Mutations in a nanobody designed against bacterial small ribosomal subunit protein bS20

Target, bS20: MPNTKSAGRRMRNSARKQVRNTVVRTQVKTAVKKFRAAVESSLDTSPEVLRVAISTLDKAVKKGVIKRNTADRKKSRLTIALNKATAAAAAKK

Starting nanobody (numbered sequentially): DVQLVESGGGLVQAGGSLRLSCAASGFTIIDYYMYWGRQAPGKGREWVSGIGMFIPDTAYASSVKGRFTISRDNAKNTLYLQMNNLKPEDTALYYCARFRLRNGINYDYWGQGTQVTVSS

All structures and effects described here came from computational prediction, and none was measured.

(1) The starting nanobody, the first template, received p.Tyr33Gln in CDR1, where tyrosine lay against target Thr86 and Ala87. The design ranked lower. Gln33 reached only Thr86, and the backbone of binder Ile55 lost its hydrogen bond to target Asn83. The ring probably covered this helical surface better.

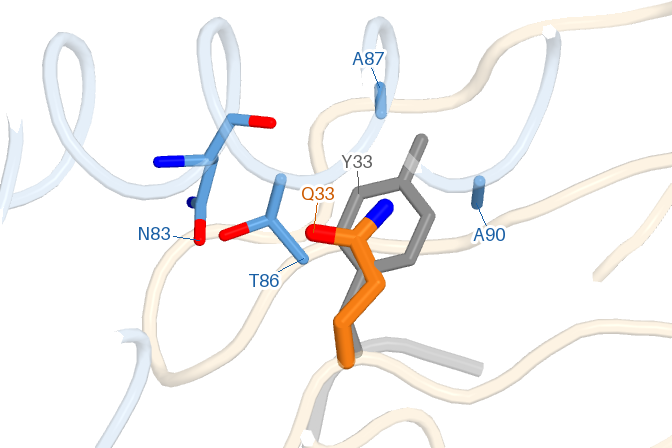
Mutation p.Tyr33Gln, with the old side chain gray, the new one orange and target Asn83, Thr86, Ala87 and Ala90 blue. These views use one predicted model apiece and draw its polar contacts as dashes; the text goes by what most predictions agree on, which may be fewer bonds.

(2) In CDR2, p.Asp57Tyr replaced an aspartate that touched and hydrogen-bonded to target Asn83. The predicted effect was positive, and this design became the template. Tyr57 rested against target Asn83 and Lys84, while binder Tyr33 gained target Ala90 and binder Met53 gained target Thr86. Broader packing apparently outweighed the loss of hydrogen bonds to Asn83.

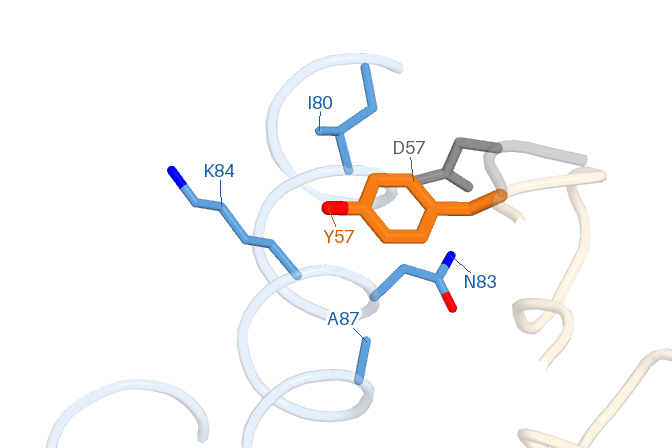
Mutation p.Asp57Tyr beside target Ile80, Asn83, Lys84 and Ala87.

(3) This design combined p.Met53Gln and p.Phe54Leu in CDR2 with p.Leu101Arg in CDR3. Methionine had contacted target Leu82 and Thr86, phenylalanine had covered Pro47, Leu50 and Thr79, and the leucine backbone had bonded to Thr45. Expected to be a stronger binder, the design became the template. Gln53 and Arg101 hydrogen-bonded to the target backbone at Thr45 and Ser42, respectively; Arg101 also met target Leu43, and Leu54 kept only Leu50. Better anchoring around the target's Leu43–Ser46 loop may explain the gain, although no mutation was isolated.

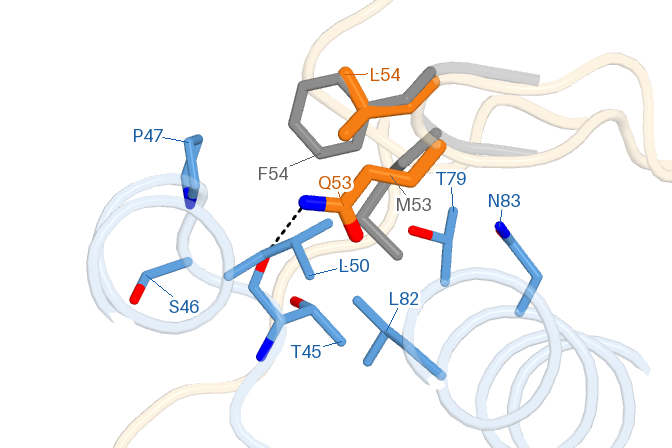
Mutations p.Met53Gln and p.Phe54Leu among target Thr45, Pro47, Leu50, Thr79, Leu82 and Asn83.

(4) The CDR3 mutations p.Arg100Leu and p.Arg102Lys replaced arginines that grazed the target loop, the former at Thr45 and the latter at Asp44 and Ser46. The pair was predicted to be beneficial and entered the template. Leu100 settled against target Ser46, while Lys102 remained peripheral. A compact, uncharged side chain may have fitted the loop better, but either mutation could have contributed.

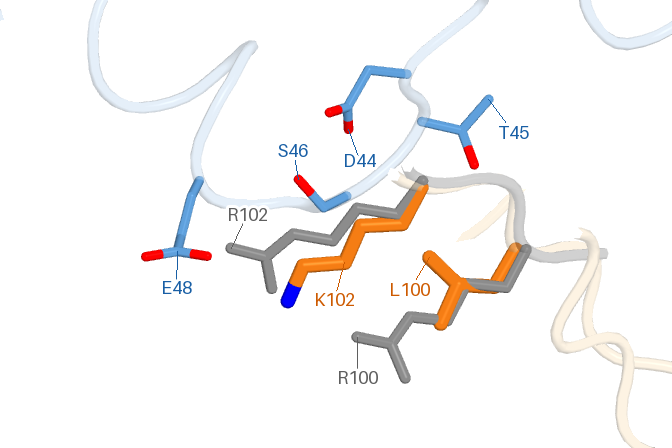
Mutations p.Arg100Leu and p.Arg102Lys near target Asp44, Thr45, Ser46 and Glu48.

(5) Next, p.Gln53Phe was paired with p.Asn106Asp in CDR3. Glutamine had bonded to the backbone of target Thr45, and asparagine had brushed Lys93. The design ranked far lower. Phe53 contacted target Leu50, Leu82 and Asn83, and Asp106 formed a salt bridge with target Lys93. These gains seemingly could not replace the bond to Thr45.

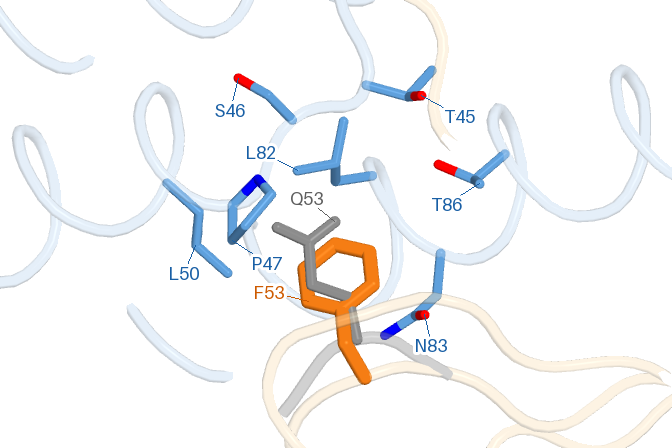
Mutation p.Gln53Phe with target Thr45, Leu50, Leu82 and Asn83.

(6) Mutations p.Gln53Arg, p.Arg101Ser and p.Lys102Thr changed the side chains that bonded to target Thr45, bonded to Ser42 and skirted Asp44, respectively. The predicted effect was strongly negative. The nanobody could not be placed reliably, so no new contacts could be assigned; disrupted anchoring at the loop was one possible cause.

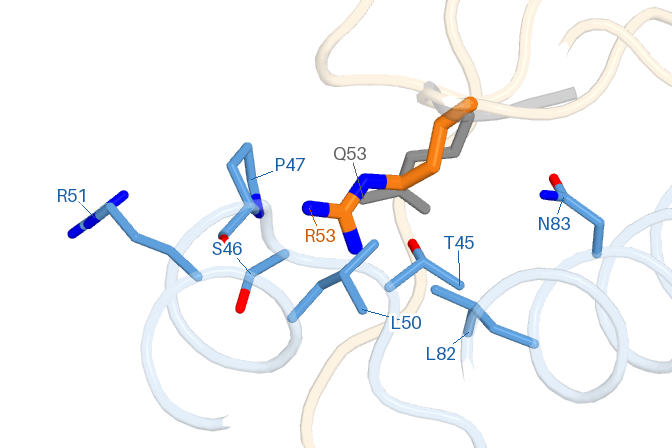
Mutation p.Gln53Arg, overlaid on the template's pose, near target Thr45, Leu50, Arg51 and Asn83.

(7) In this design, p.Ile55Phe altered a CDR2 contact with target Thr79 and Ile80, and p.Phe99Leu altered a CDR3 contact spanning Thr45, Thr86, Ala89, Ala90 and Lys93. A much weaker binder was expected. The modelled arrangement was uncertain. Leucine may have been too small to bridge loop and helix, or phenylalanine too bulky at position 55.

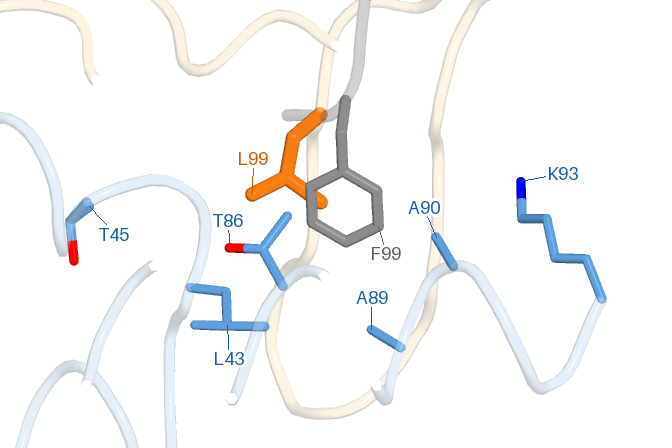
Mutation p.Phe99Leu amid target Thr45, Thr86, Ala89, Ala90 and Lys93.

(8) Here p.Gln53Phe was made alone, replacing the amide bonded to target Thr45. It was predicted to be highly deleterious. The ring again met target Leu50, Leu82 and Asn83, but binder Asp31, Phe99 and Arg101 lost their interactions with target Pro47, Thr45 and Ser42, respectively. This mutation therefore sufficed for a large loss, probably because a bulky ring unable to hydrogen-bond unsettled the fit around the loop.

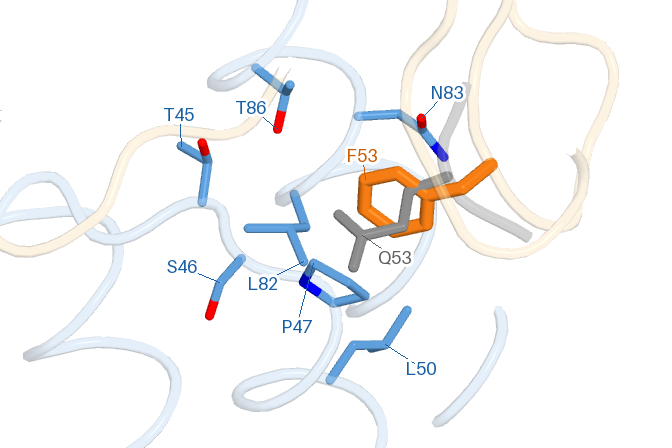
Mutation p.Gln53Phe beside target Thr45, Pro47, Leu50 and Leu82.

(9) Mutations p.Gln53Leu, p.Tyr57Ser and p.Arg101Tyr replaced the side chains bonded to target Thr45 and Ser42 and the ring lying on Asn83 and Lys84. The design ranked well below the template. Leu53 touched target Leu50 and Leu82, Ser57 scarcely reached the target, and Tyr101 kept its backbone bonds to Thr45 but made none to Ser42. Lost side-chain hydrogen bonds and reduced helix coverage could both have mattered.

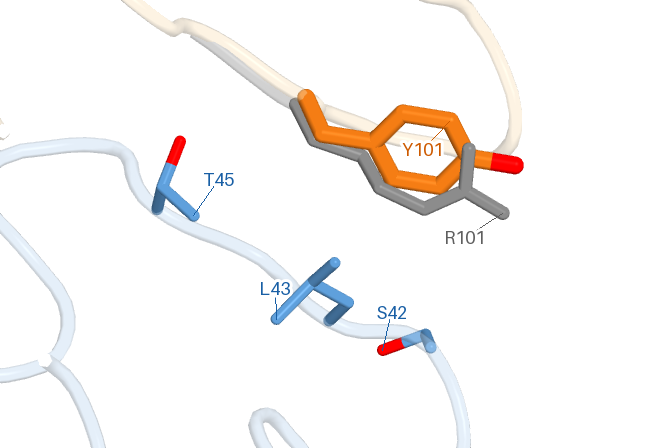
Mutation p.Arg101Tyr next to target Ser42, Leu43 and Thr45.

(10) The single mutation p.Leu54His changed the CDR2 residue resting on target Leu50. It was predicted to be neutral, and the template was retained. His54 preserved that contact, while binder Ile55 gained target Asn83 and binder Arg101 lost its bond to target Ser42. The imidazole ring apparently provided an adequate packing surface.

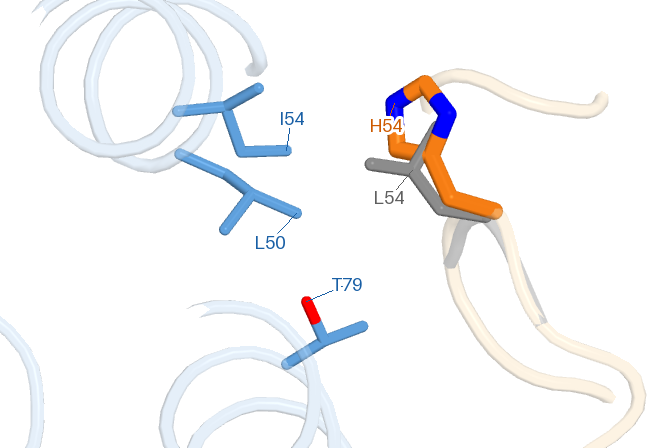
Mutation p.Leu54His with target Leu50, Ile54 and Thr79.

(11) The next design joined p.Tyr57Ser to p.Asp108His in CDR3. Tyrosine had covered target Asn83 and Lys84, and aspartate had formed a salt bridge with Lys93. The predicted effect was large and negative. Ser57 hydrogen-bonded to target Asn83 and touched Thr79, whereas His108 lay against Ala90. Loss of the charge pair, the aromatic packing or both probably accounted for the decline.

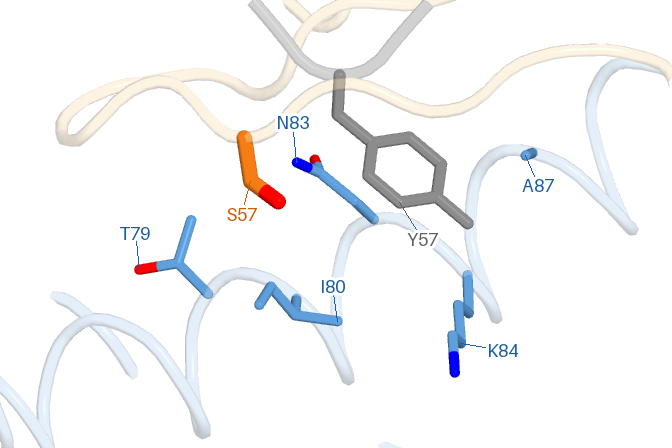
Mutation p.Tyr57Ser near target Thr79, Ile80, Asn83 and Lys84.

(12) Within CDR3, p.Leu100Arg, p.Asn103Arg and p.Asp108His replaced residues that respectively contacted target Ser46, grazed Asp44 and paired with Lys93. The design was expected to be a far weaker binder. No dependable binding geometry emerged. Removing the acidic partner of Lys93 while adding positive charge may have been unfavorable against this basic target.

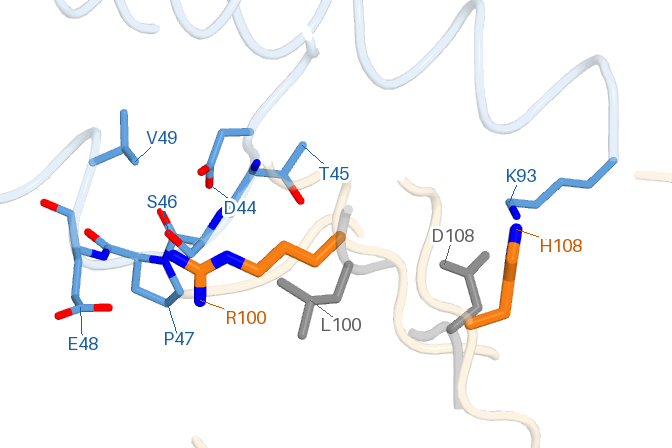
Mutations p.Leu100Arg and p.Asp108His, overlaid on the template's pose, with target Asp44, Ser46 and Lys93.

(13) Mutations p.Gln53His, p.Phe99Leu and p.Lys102His affected the amide bonded to target Thr45, the ring between Thr45 and the Thr86–Ala90 surface, and a marginal contact with Asp44 and Ser46. Together they were predicted to be strongly deleterious. His53 kept the bond to target Thr45 and His102 gained one to Asp44, but Leu99 reached only Thr86 and Ala90, and binder Leu54 left target Leu50. Hydrogen bonds to the loop thus seemed insufficient when the surrounding packing deteriorated.

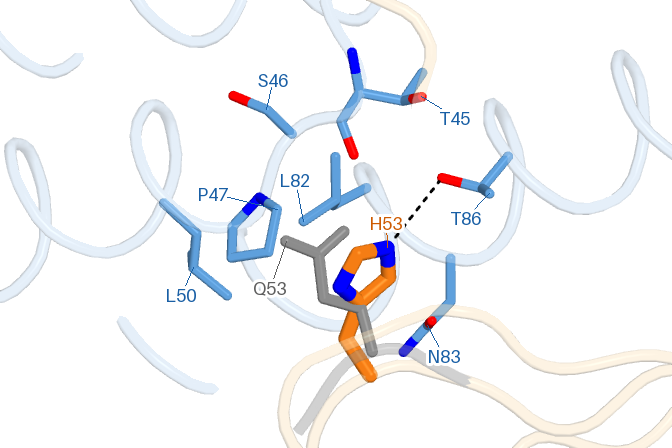
Mutation p.Gln53His among target Thr45, Pro47, Leu82 and Asn83.

(14) In CDR2, p.Gln53Phe and p.Tyr57Thr replaced the partners of target Thr45 and of Asn83 and Lys84. This design ranked much lower. Phe53 lay against target Pro47, Leu50 and Leu82, while Thr57 made only glancing contact with Ile80 and Asn83. Because p.Gln53Phe alone had caused a large loss, the contribution of threonine was unresolved.

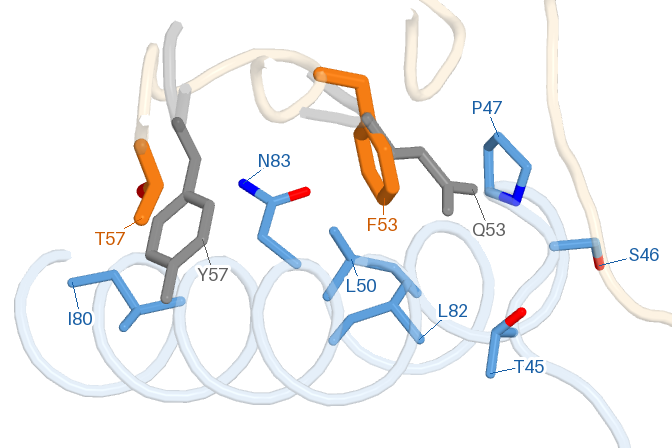
Mutations p.Gln53Phe and p.Tyr57Thr with target Pro47, Leu50, Ile80, Leu82 and Asn83.

(15) Mutations p.Gln53Phe, p.Ile55Phe and p.Tyr57Ala changed the CDR2 side chains that engaged target Thr45 and the helix at Thr79, Ile80, Asn83 and Lys84. The predicted effect was sharply negative. Phe53 shifted to target Pro47, Leu50, Arg51 and Ile54, Phe55 found no consistent partner, and Ala57 touched Thr79 and bonded to Asn83 through its backbone. Redistributing the bulk of CDR2 appeared to have displaced it.

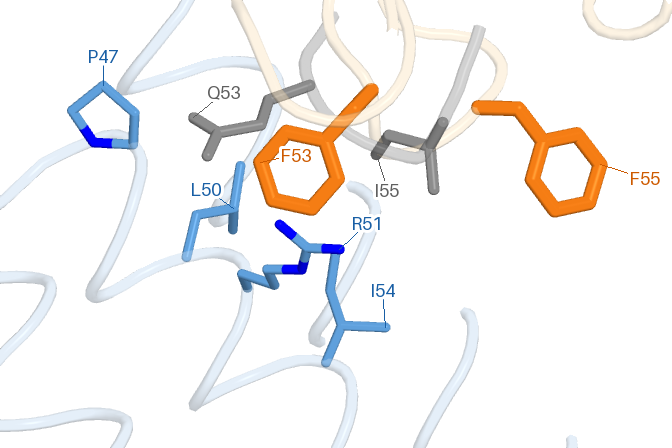
Mutations p.Gln53Phe and p.Ile55Phe, with the template overlaid on the new pose, near target Pro47, Leu50, Arg51 and Ile54.

(16) The combination of p.Gln53Phe, p.Tyr57Asn and p.Asp108His altered the hydrogen bond to target Thr45, the packing on Asn83 and Lys84, and the salt bridge to Lys93. A much weaker binder was expected. Phe53 contacted target Pro47 and Leu82, Asn57 bonded to Asn83, and His108 met Ala90. Binder Asp31 and Tyr32 both left target Pro47, suggesting that the disturbance extended to CDR1.

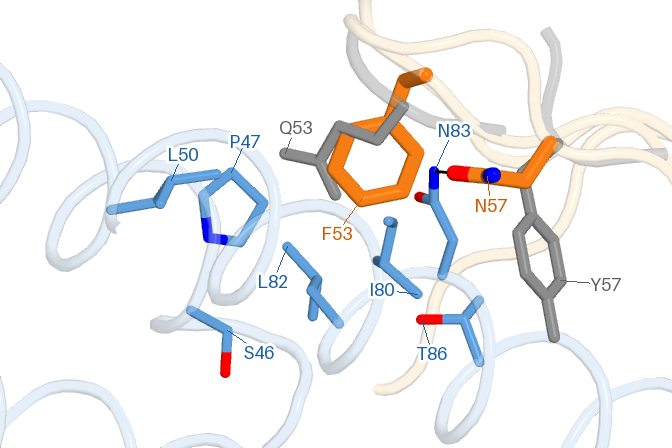
Mutations p.Gln53Phe and p.Tyr57Asn beside target Pro47, Leu50, Leu82 and Asn83.

(17) Mutation p.Leu54Asp replaced the leucine lying against target Leu50. It was predicted to be severely deleterious, and the complex could not be modelled with confidence. Since histidine had been tolerated here, the likely problem was the cost of desolvating a short, charged side chain beside a hydrophobic patch.

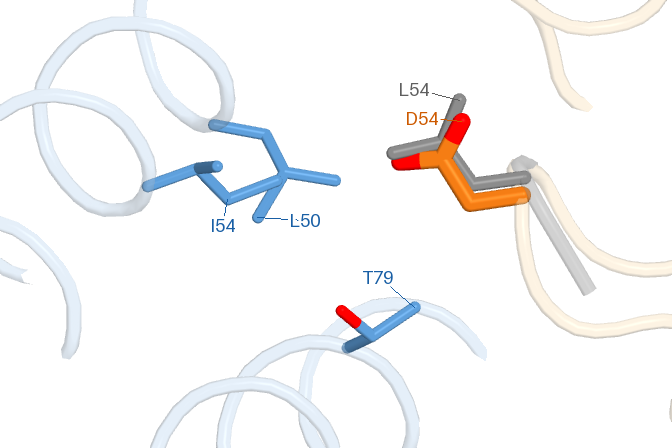
Mutation p.Leu54Asp, overlaid on the template's pose, with target Leu50, Ile54 and Thr79.

Design 4 was the best overall, ranking far above the starting nanobody with a confidently predicted interface. It carried p.Met53Gln, p.Phe54Leu, p.Asp57Tyr, p.Arg100Leu, p.Leu101Arg and p.Arg102Lys.

Final nanobody: DVQLVESGGGLVQAGGSLRLSCAASGFTIIDYYMYWGRQAPGKGREWVSGIGQLIPYTAYASSVKGRFTISRDNAKNTLYLQMNNLKPEDTALYYCARFLRKNGINYDYWGQGTQVTVSS

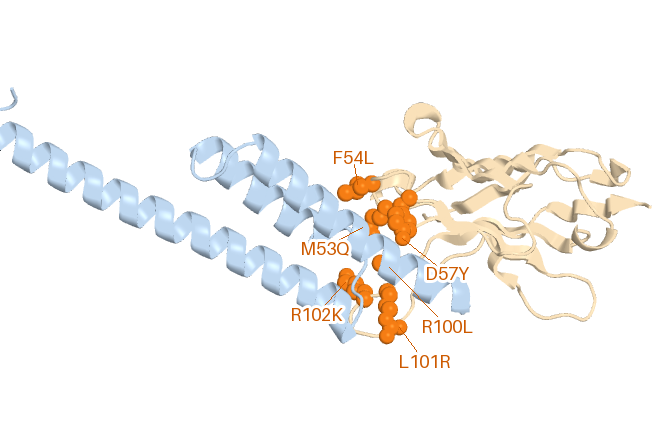
The final complex, with the target pale blue, the nanobody pale orange and side chains differing from the start as orange spheres.

The predictions favored a binder that packed along the target's Thr79–Ala91 helix while hydrogen-bonding to the backbone around its Leu43–Ser46 loop. On the helix, single mutations supported tyrosine at binder positions 33 and 57, alongside hydrophobic contacts from Trp47, Ile55 and Phe99. At the loop, the favored binder residues were the hydrogen-bond donors Gln53 and Arg101, together with Leu100, while the acidic Asp108 paired with target Lys93. The preferences at positions 55, 99, 100, 101 and 108 rested on combined mutations, and Trp47 was never varied. Position 54 accepted leucine or histidine against target Leu50. The predictions most clearly disfavored phenylalanine at 53 and aspartate at 54 and, with less certain attribution, small side chains at 57, leucine at 99 and loss of the negative charge at 108.